Interviewer: We have a 72-residue minibinder and its target, a YdhG-like domain-containing protein from Actinomycetota.

The target is: MDGPTEDAVTDLFAPYTPAVRDLAVRTRALVRSLIPDATEEIDTNPPLLGYTYRPGTYKGLILAIMPRKAYLNVIFSKGVELLELDSVGLLEGTGRLARHVKVREPEQLDRPELRTLITAAAARTPRAD

The starting binder is: MLEIEMKPGEKKDVYIEFDGKEYLVNIYAFEDGIIALIIENKFIDLIAESKFTKKNSYKVIEEALIIYEEEQ

This is the structural model for those sequences.
């Protein structure tokens, strides 16, 4: 299964402000550098750029980038499992499994704590056989 | 009577009345189950369910409210 075209990814974020689009480009670049073998999947309503080892399953979903009006959510599908690693309290949310990190400024992408969460999420997600 | 059968990849928005309030529940079907999003896009999964019913909608809302109270 092929990932989305660059045009499709651009179109996903196009309705958002220039600042949010820039955050999306930067956040996508970070995620791709840390988990390059994950499959990207676009979803709409709500708009999401998902990263998965098993397309179509929740157990294979590592994380998703969701654009918002003034920021991004990086949603960890099983973020409750990452809480013990989250020493600085980046994870927010109240679901049984999912947690998210709000990215409002580009500088937040430089935090090693965020990279730790992304890497750990991927390591704990079962790969397709 | 609320009963919604879901196929993988389907998404639906459902308004549910519970305890005098109306909630918008977004449901999304994966191959391995259904998830529900309520109250500010919180993920509250129903994994291993293939139908969204009045019974499990109340369970989703009750769990969301409990989690909300615990996070206060």
């Amino acid at each position: 299964m092929d990932g989305p075209t660059e045009d499709a990814v651009t179109d996903l974020f196009a309705p958002y402000t220039p600042a949010v689009r820039d955050l999306a480009v930067r956040t996508r670049a970070l995620v791709r550098s840390l988990i390059p073998d994950a499959t990207e999947e676009i979803d709409t309503n709500p708009p999401l750029l998902g990263y998965t080892y098993r397309p179509g399953t929740y157990k294979g979903l590592i994380l998703a980038i969701m654009p918002r009006k003034a920021y991004l959510n990086v949603i960890f599908s099983k973020g409750v499992e990452l809480l013990e690693l989250d020493s600085v309290g980046l994870l927010e949310g109240t679901g049984r499994l999912a947690r998210h990190v709000k990215v409002r400024e580009p500088e937040q992408l430089d935090r090693p704590e965020l990279r730790t969460l992304i890497t750990a999420a991927a390591a704990r997600t079962p790969r397709a056989d | 009577m609320l009963e919604i059968e879901m196929k993988p990849g389907e998404k639906k928005d459902v308004y549910i009345e519970f305890d005098g309030k109306e909630y918008l529940v977004n449901i999304y079907a994966f191959e391995d189950g259904i998830i529900a999003l309520i109250i500010e896009n919180k993920f509250i999964d129903l994994i291993a369910e293939s139908k969204f019913t009045k019974k499990n909608s109340y369970k989703v809302i009750e769990e969301a409210l409990i989690i909300y109270e615990e996070e206060q």

How does it sit?

Designer: It has no reliably predicted position on the target. All the structures and effects discussed here come from computation, and none has been checked by experiment.

Interviewer: What happens with binder Ala48 to Asp?

Designer: Ala48 is in the fourth strand, with no contacts we can assign. The predicted effect is positive, and this mutant becomes the parent sequence. Asp48 has no consistent partner on the target, so contacts don't explain the gain.

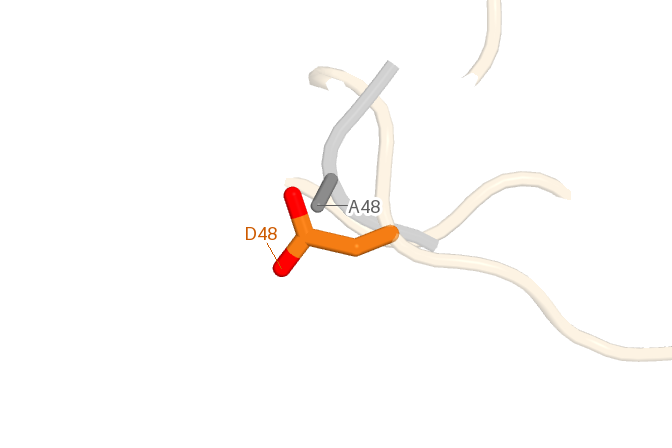
Binder Ala48 to Asp is shown with the old binder laid onto the new pose, old side chain gray and new orange, and no target residue (blue elsewhere) near enough to draw. Each close-up shows one of several predicted models, with close polar atoms joined by dashes; a bond that most other predictions lack is treated as absent in the text.

Interviewer: And binder Glu31 to Gln with Asp32 to Glu?

Designer: In this loop, Glu31 makes a backbone hydrogen bond with target Gly56, and Asp32 bonds to the backbone of target Tyr58 and Lys59. The pair is predicted to be very harmful and is dropped. No dependable pose remains. The longer glutamate may fit poorly, though either substitution could be responsible.

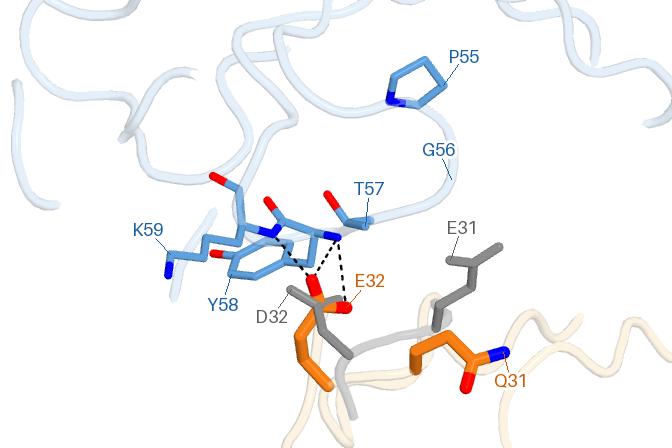
Binder Glu31 to Gln and Asp32 to Glu appear beside target Pro55 through Lys59.

Interviewer: What about binder Ile34 to Leu with Asp45 to Gly?

Designer: Ile34, in the third strand, rests against target Tyr58. Asp45, in the fourth, hydrogen-bonds to the backbone of target Arg96. This mutant is expected to reduce affinity, so the parent sequence stays. Its placement becomes uncertain, perhaps because glycine removes a bonding side chain and loosens the strand.

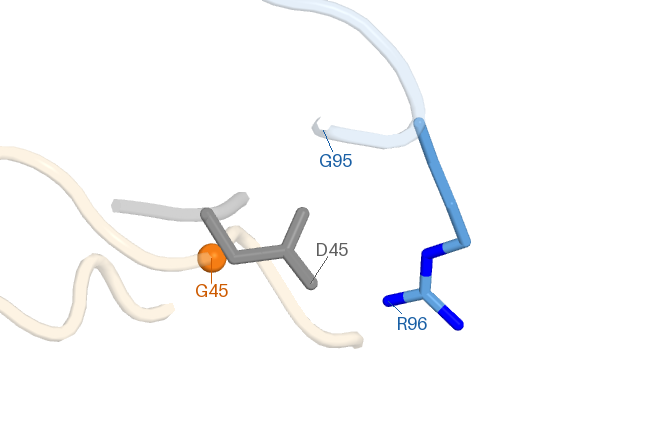
Binder Asp45 to Gly is shown near target Gly95 and Arg96.

Interviewer: Binder Phe30 to Asp with Ile34 to Glu?

Designer: Both original residues touch target Tyr58, and Phe30, in the second strand, also meets target Thr57 and Leu61. The predicted effect is strongly negative, and neither is kept. The binder has no clear pose, possibly because burying acids against tyrosine and leucine is costly.

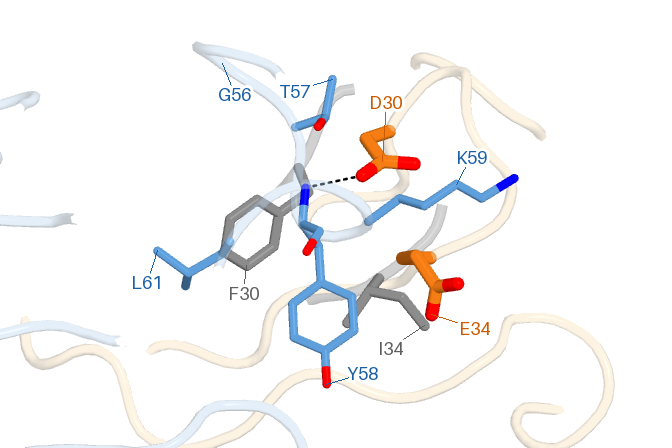
Binder Phe30 to Asp and Ile34 to Glu appear with target Thr57, Tyr58 and Leu61.

Interviewer: How about binder Tyr28 to Asn with Phe30 to Lys?

Designer: Tyr28, along the strand from Phe30, only grazes target Gly56. Together the substitutions are predicted to be helpful, and both enter the parent sequence. The pose shifts, and Asn28 hydrogen-bonds to the backbone of target Asn45. Lys30 lies along target Gly56 through Tyr58 and forms a salt bridge with target Asp43, while binder Lys11 gains bonds to target Thr44. Lysine may suit this spot by combining a hydrocarbon stem with a positive tip, but neither substitution can be credited alone.

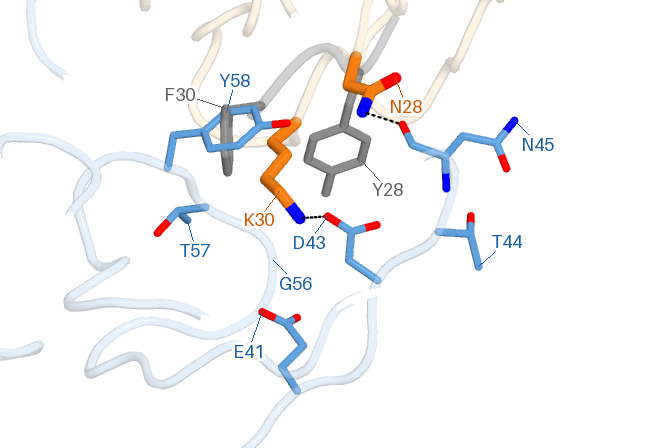
Binder Tyr28 to Asn and Phe30 to Lys are shown with target Asp43, Asn45 and Tyr58.

Interviewer: Binder Ala36 to Phe?

Designer: Ala36 touches target Tyr58 from the third strand. The substitution is expected to reduce affinity sharply and is set aside. No reliable pose emerges, which suggests too little room for a ring.

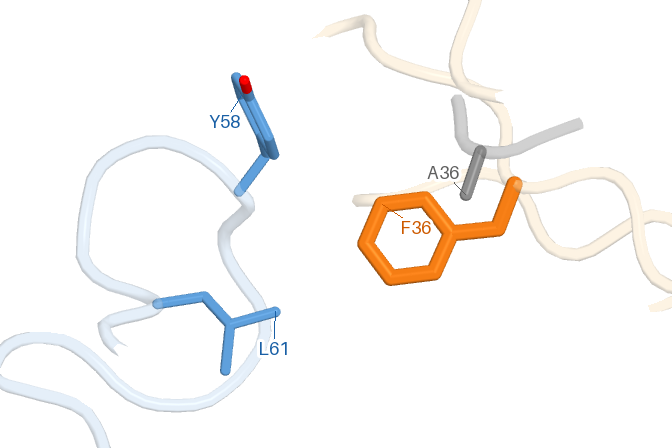
Binder Ala36 to Phe appears beside target Tyr58 and Leu61.

Interviewer: Binder Ile38 to Phe?

Designer: Ile38, further along that strand, contacts target Pro46. This mutant is expected to enhance affinity greatly and becomes the parent sequence. Phe38 keeps that contact and also reaches target Leu48 and Met66, probably filling a hydrophobic patch that isoleucine cannot span. Binder Asn41 also gains a backbone hydrogen bond to target Arg68.

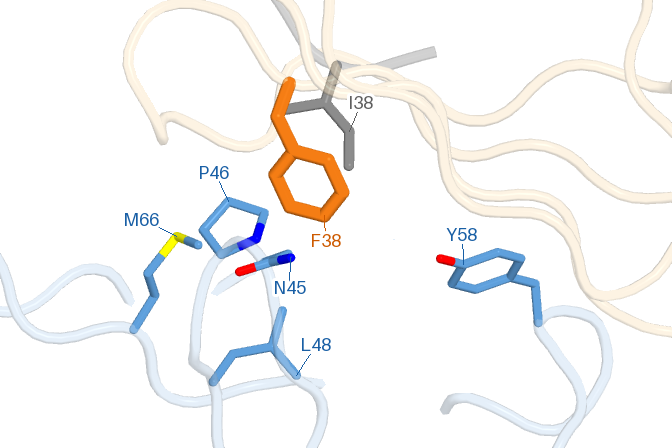
Binder Ile38 to Phe is shown with target Pro46, Leu48 and Met66.

Interviewer: What does binder Lys11 to Glu do?

Designer: Lys11, in the first strand, forms a salt bridge with target Asp43 and hydrogen-bonds to target Thr44. Reversing its charge is predicted to be very harmful, so lysine stays. The mutant cannot be placed with confidence, plausibly because the acids repel each other.

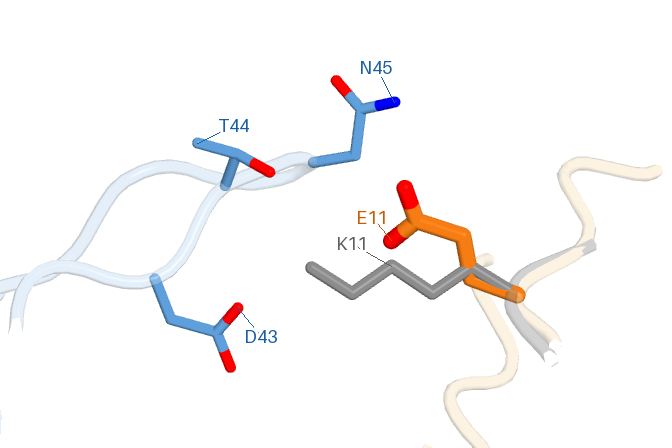
Binder Lys11 to Glu is laid onto the earlier pose near target Asp43, Thr44 and Asn45.

Interviewer: And binder Asp13 to Thr?

Designer: Asp13, on the same strand, just brushes target Asn45. The predicted effect is negative, and aspartate is retained. Thr13 makes no lasting contact, and with others gained elsewhere, the cause is unclear.

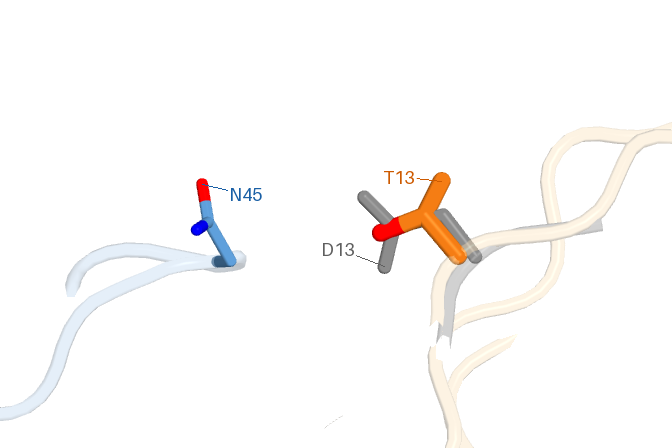
Binder Asp13 to Thr appears near target Asn45.

Interviewer: What about binder Ile34 to Leu with Phe43 to Tyr?

Designer: Ile34 now meets target Tyr58 and Lys59. Phe43, in the fourth strand, sits against target Ile75, Ser77 and Ala98. The pair is predicted to be harmful and is left out. Both new side chains keep those partners, but binder Asp45 loses its bonds to the backbone of target Arg96 and Leu97, which may explain the cost.

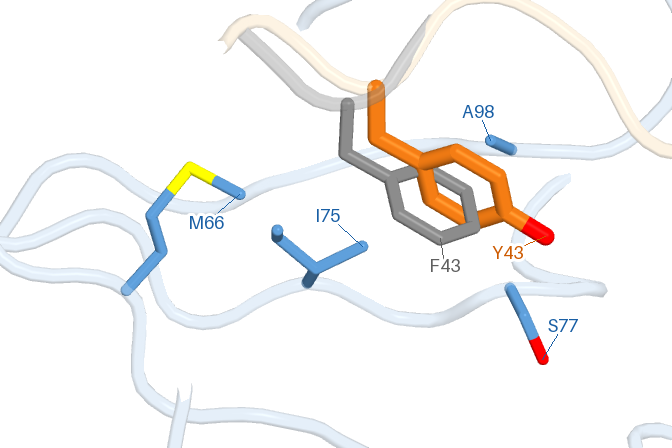
Binder Phe43 to Tyr is shown with target Met66, Ile75, Ser77 and Ala98.

Interviewer: Binder Ile44 to Asn?

Designer: Ile44, also in the fourth strand, lightly touches target Gly95 and Ala98. The predicted effect is strongly negative, so isoleucine remains. Asn44 makes similarly faint contacts, which explain little. Isoleucine favors strands and may be supporting the binder's own fold.

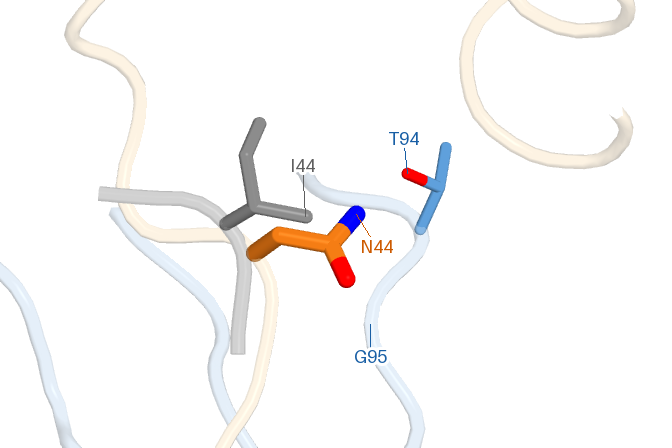
Binder Ile44 to Asn appears beside target Thr94 and Gly95.

Interviewer: How does binder Asp32 to Asn fare?

Designer: Asp32 lies against target Thr57 and Lys59 and bonds to the backbone of target Tyr58 and Lys59. The substitution is expected to reduce affinity greatly and is not kept. The pose shifts, Asn32 bonds to target Asp43 instead, and binder Lys11 loses its salt bridge. A carboxylate is probably the better partner for that loop's backbone NH groups.

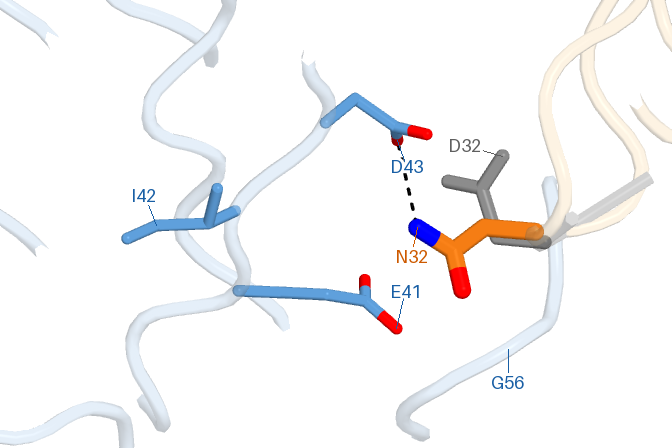
Binder Asp32 to Asn is shown near target Glu41, Asp43 and Gly56, with the old binder laid onto the new pose.

Interviewer: And binder Phe38 to Leu with Phe43 to Lys?

Designer: These rings cover the patches around target Leu48 and Ile75, respectively. Replacing both is predicted to be very harmful, and the parent sequence stands. There is no trustworthy pose, likely because hydrophobic coverage shrinks while a charge arrives.

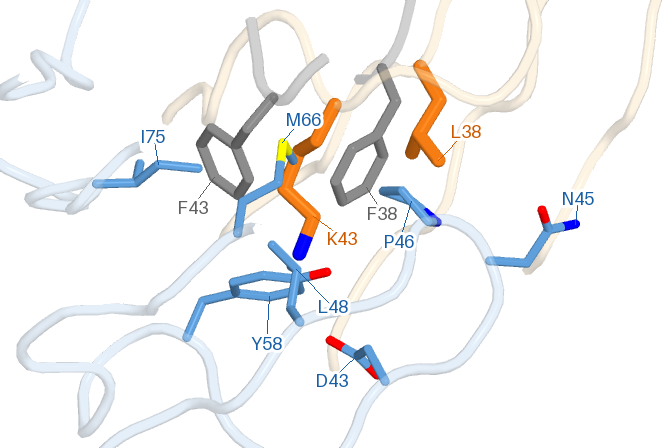
Binder Phe38 to Leu and Phe43 to Lys appear with target Pro46, Leu48, Met66 and Ile75.

Interviewer: Binder Ala36 to Trp with Asn41 to Gln?

Designer: Ala36 meets target Tyr58, while Asn41, in a loop, contacts target Pro46 and Arg68. The predicted effect is strongly negative, and both substitutions are dropped. Gln41 preserves its contacts. Trp36 reaches target Leu48, Leu61 and Ile75, but binder Lys30, Asp32 and Ile34 lose some contacts with target Tyr58 or Lys59. Bulk at position 36 may again be the trouble, though this pair doesn't isolate it.

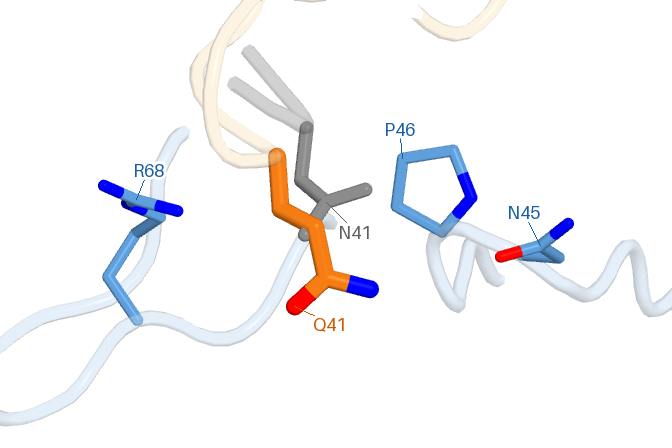
Binder Asn41 to Gln is shown with target Asn45, Pro46 and Arg68.

Interviewer: What about binder Asp32 to Ala?

Designer: Asp32 still holds the backbone of target Tyr58 and Lys59. Alanine is predicted to be very harmful, so aspartate stays. The binder shifts, Ala32 touches only target Gly56, and binder Lys11 again loses its salt bridge. This suggests that aspartate helps set the whole pose.

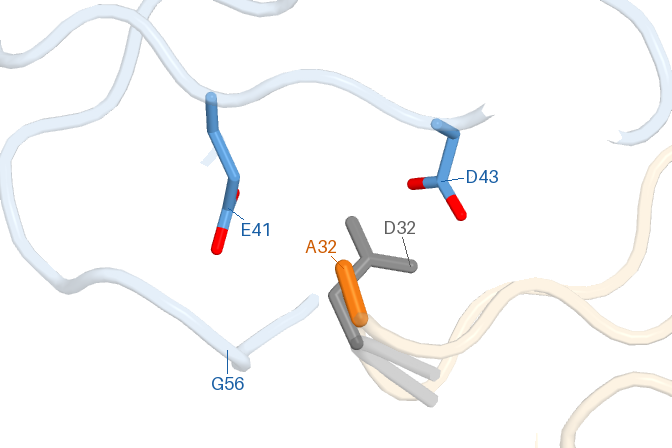
Binder Asp32 to Ala appears near target Glu41, Asp43 and Gly56, with the old binder laid onto the new pose.

Interviewer: And binder Glu71 to Gln?

Designer: Glu71, in the helix, touches target Gly93 and bonds to the backbone of target Thr94. This mutant is expected to reduce affinity and is not adopted. Gln71 keeps those contacts, but binder Asp45 trades its bonds to the backbone of target Arg96 and Leu97 for a salt bridge with that arginine, apparently a poor exchange.

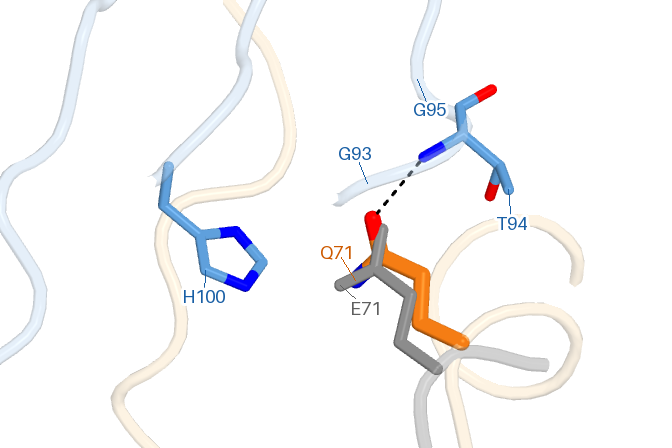
Binder Glu71 to Gln is shown with target Gly93, Thr94, Gly95 and His100.

Interviewer: Which design comes out best?

Designer: The binder carrying Ala48 to Asp, Tyr28 to Asn, Phe30 to Lys and Ile38 to Phe. Together these are expected to enhance affinity greatly over the start, and the interface is confidently predicted.

Its sequence is: MLEIEMKPGEKKDVYIEFDGKEYLVNINAKEDGIIALFIENKFIDLIDESKFTKKNSYKVIEEALIIYEEEQ

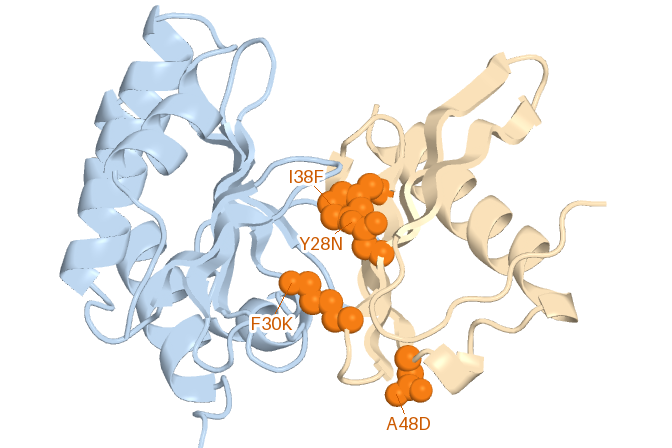
The whole complex shows the target in pale blue and the binder in pale orange, with side chains that differ from the start as orange spheres.

Interviewer: So what does this target want from a binder?

Designer: The predictions favor a hydrophobic center. Binder Phe38 covers target Pro46, Leu48 and Met66, and a small residue at binder position 36 sits against target Tyr58. Binder Ile34 and Phe43 extend that surface, though their substitutions come only in pairs.

Around the center, they favor lysines at binder positions 11 and 30 facing target Asp43, and acidic side chains meeting the backbone of target loops: binder Asp32 at target Tyr58 and Lys59, binder Glu71 at target Thr94, and probably binder Asp45 at target Arg96 through Ala98. They also prefer binder Asp13, Ile44 and Asp48, despite little or no direct contact. On the binder, they argue against an acid at 11, a large ring at 36, asparagine at 44, and losing the carboxylate at 32, even to an amide of nearly the same shape.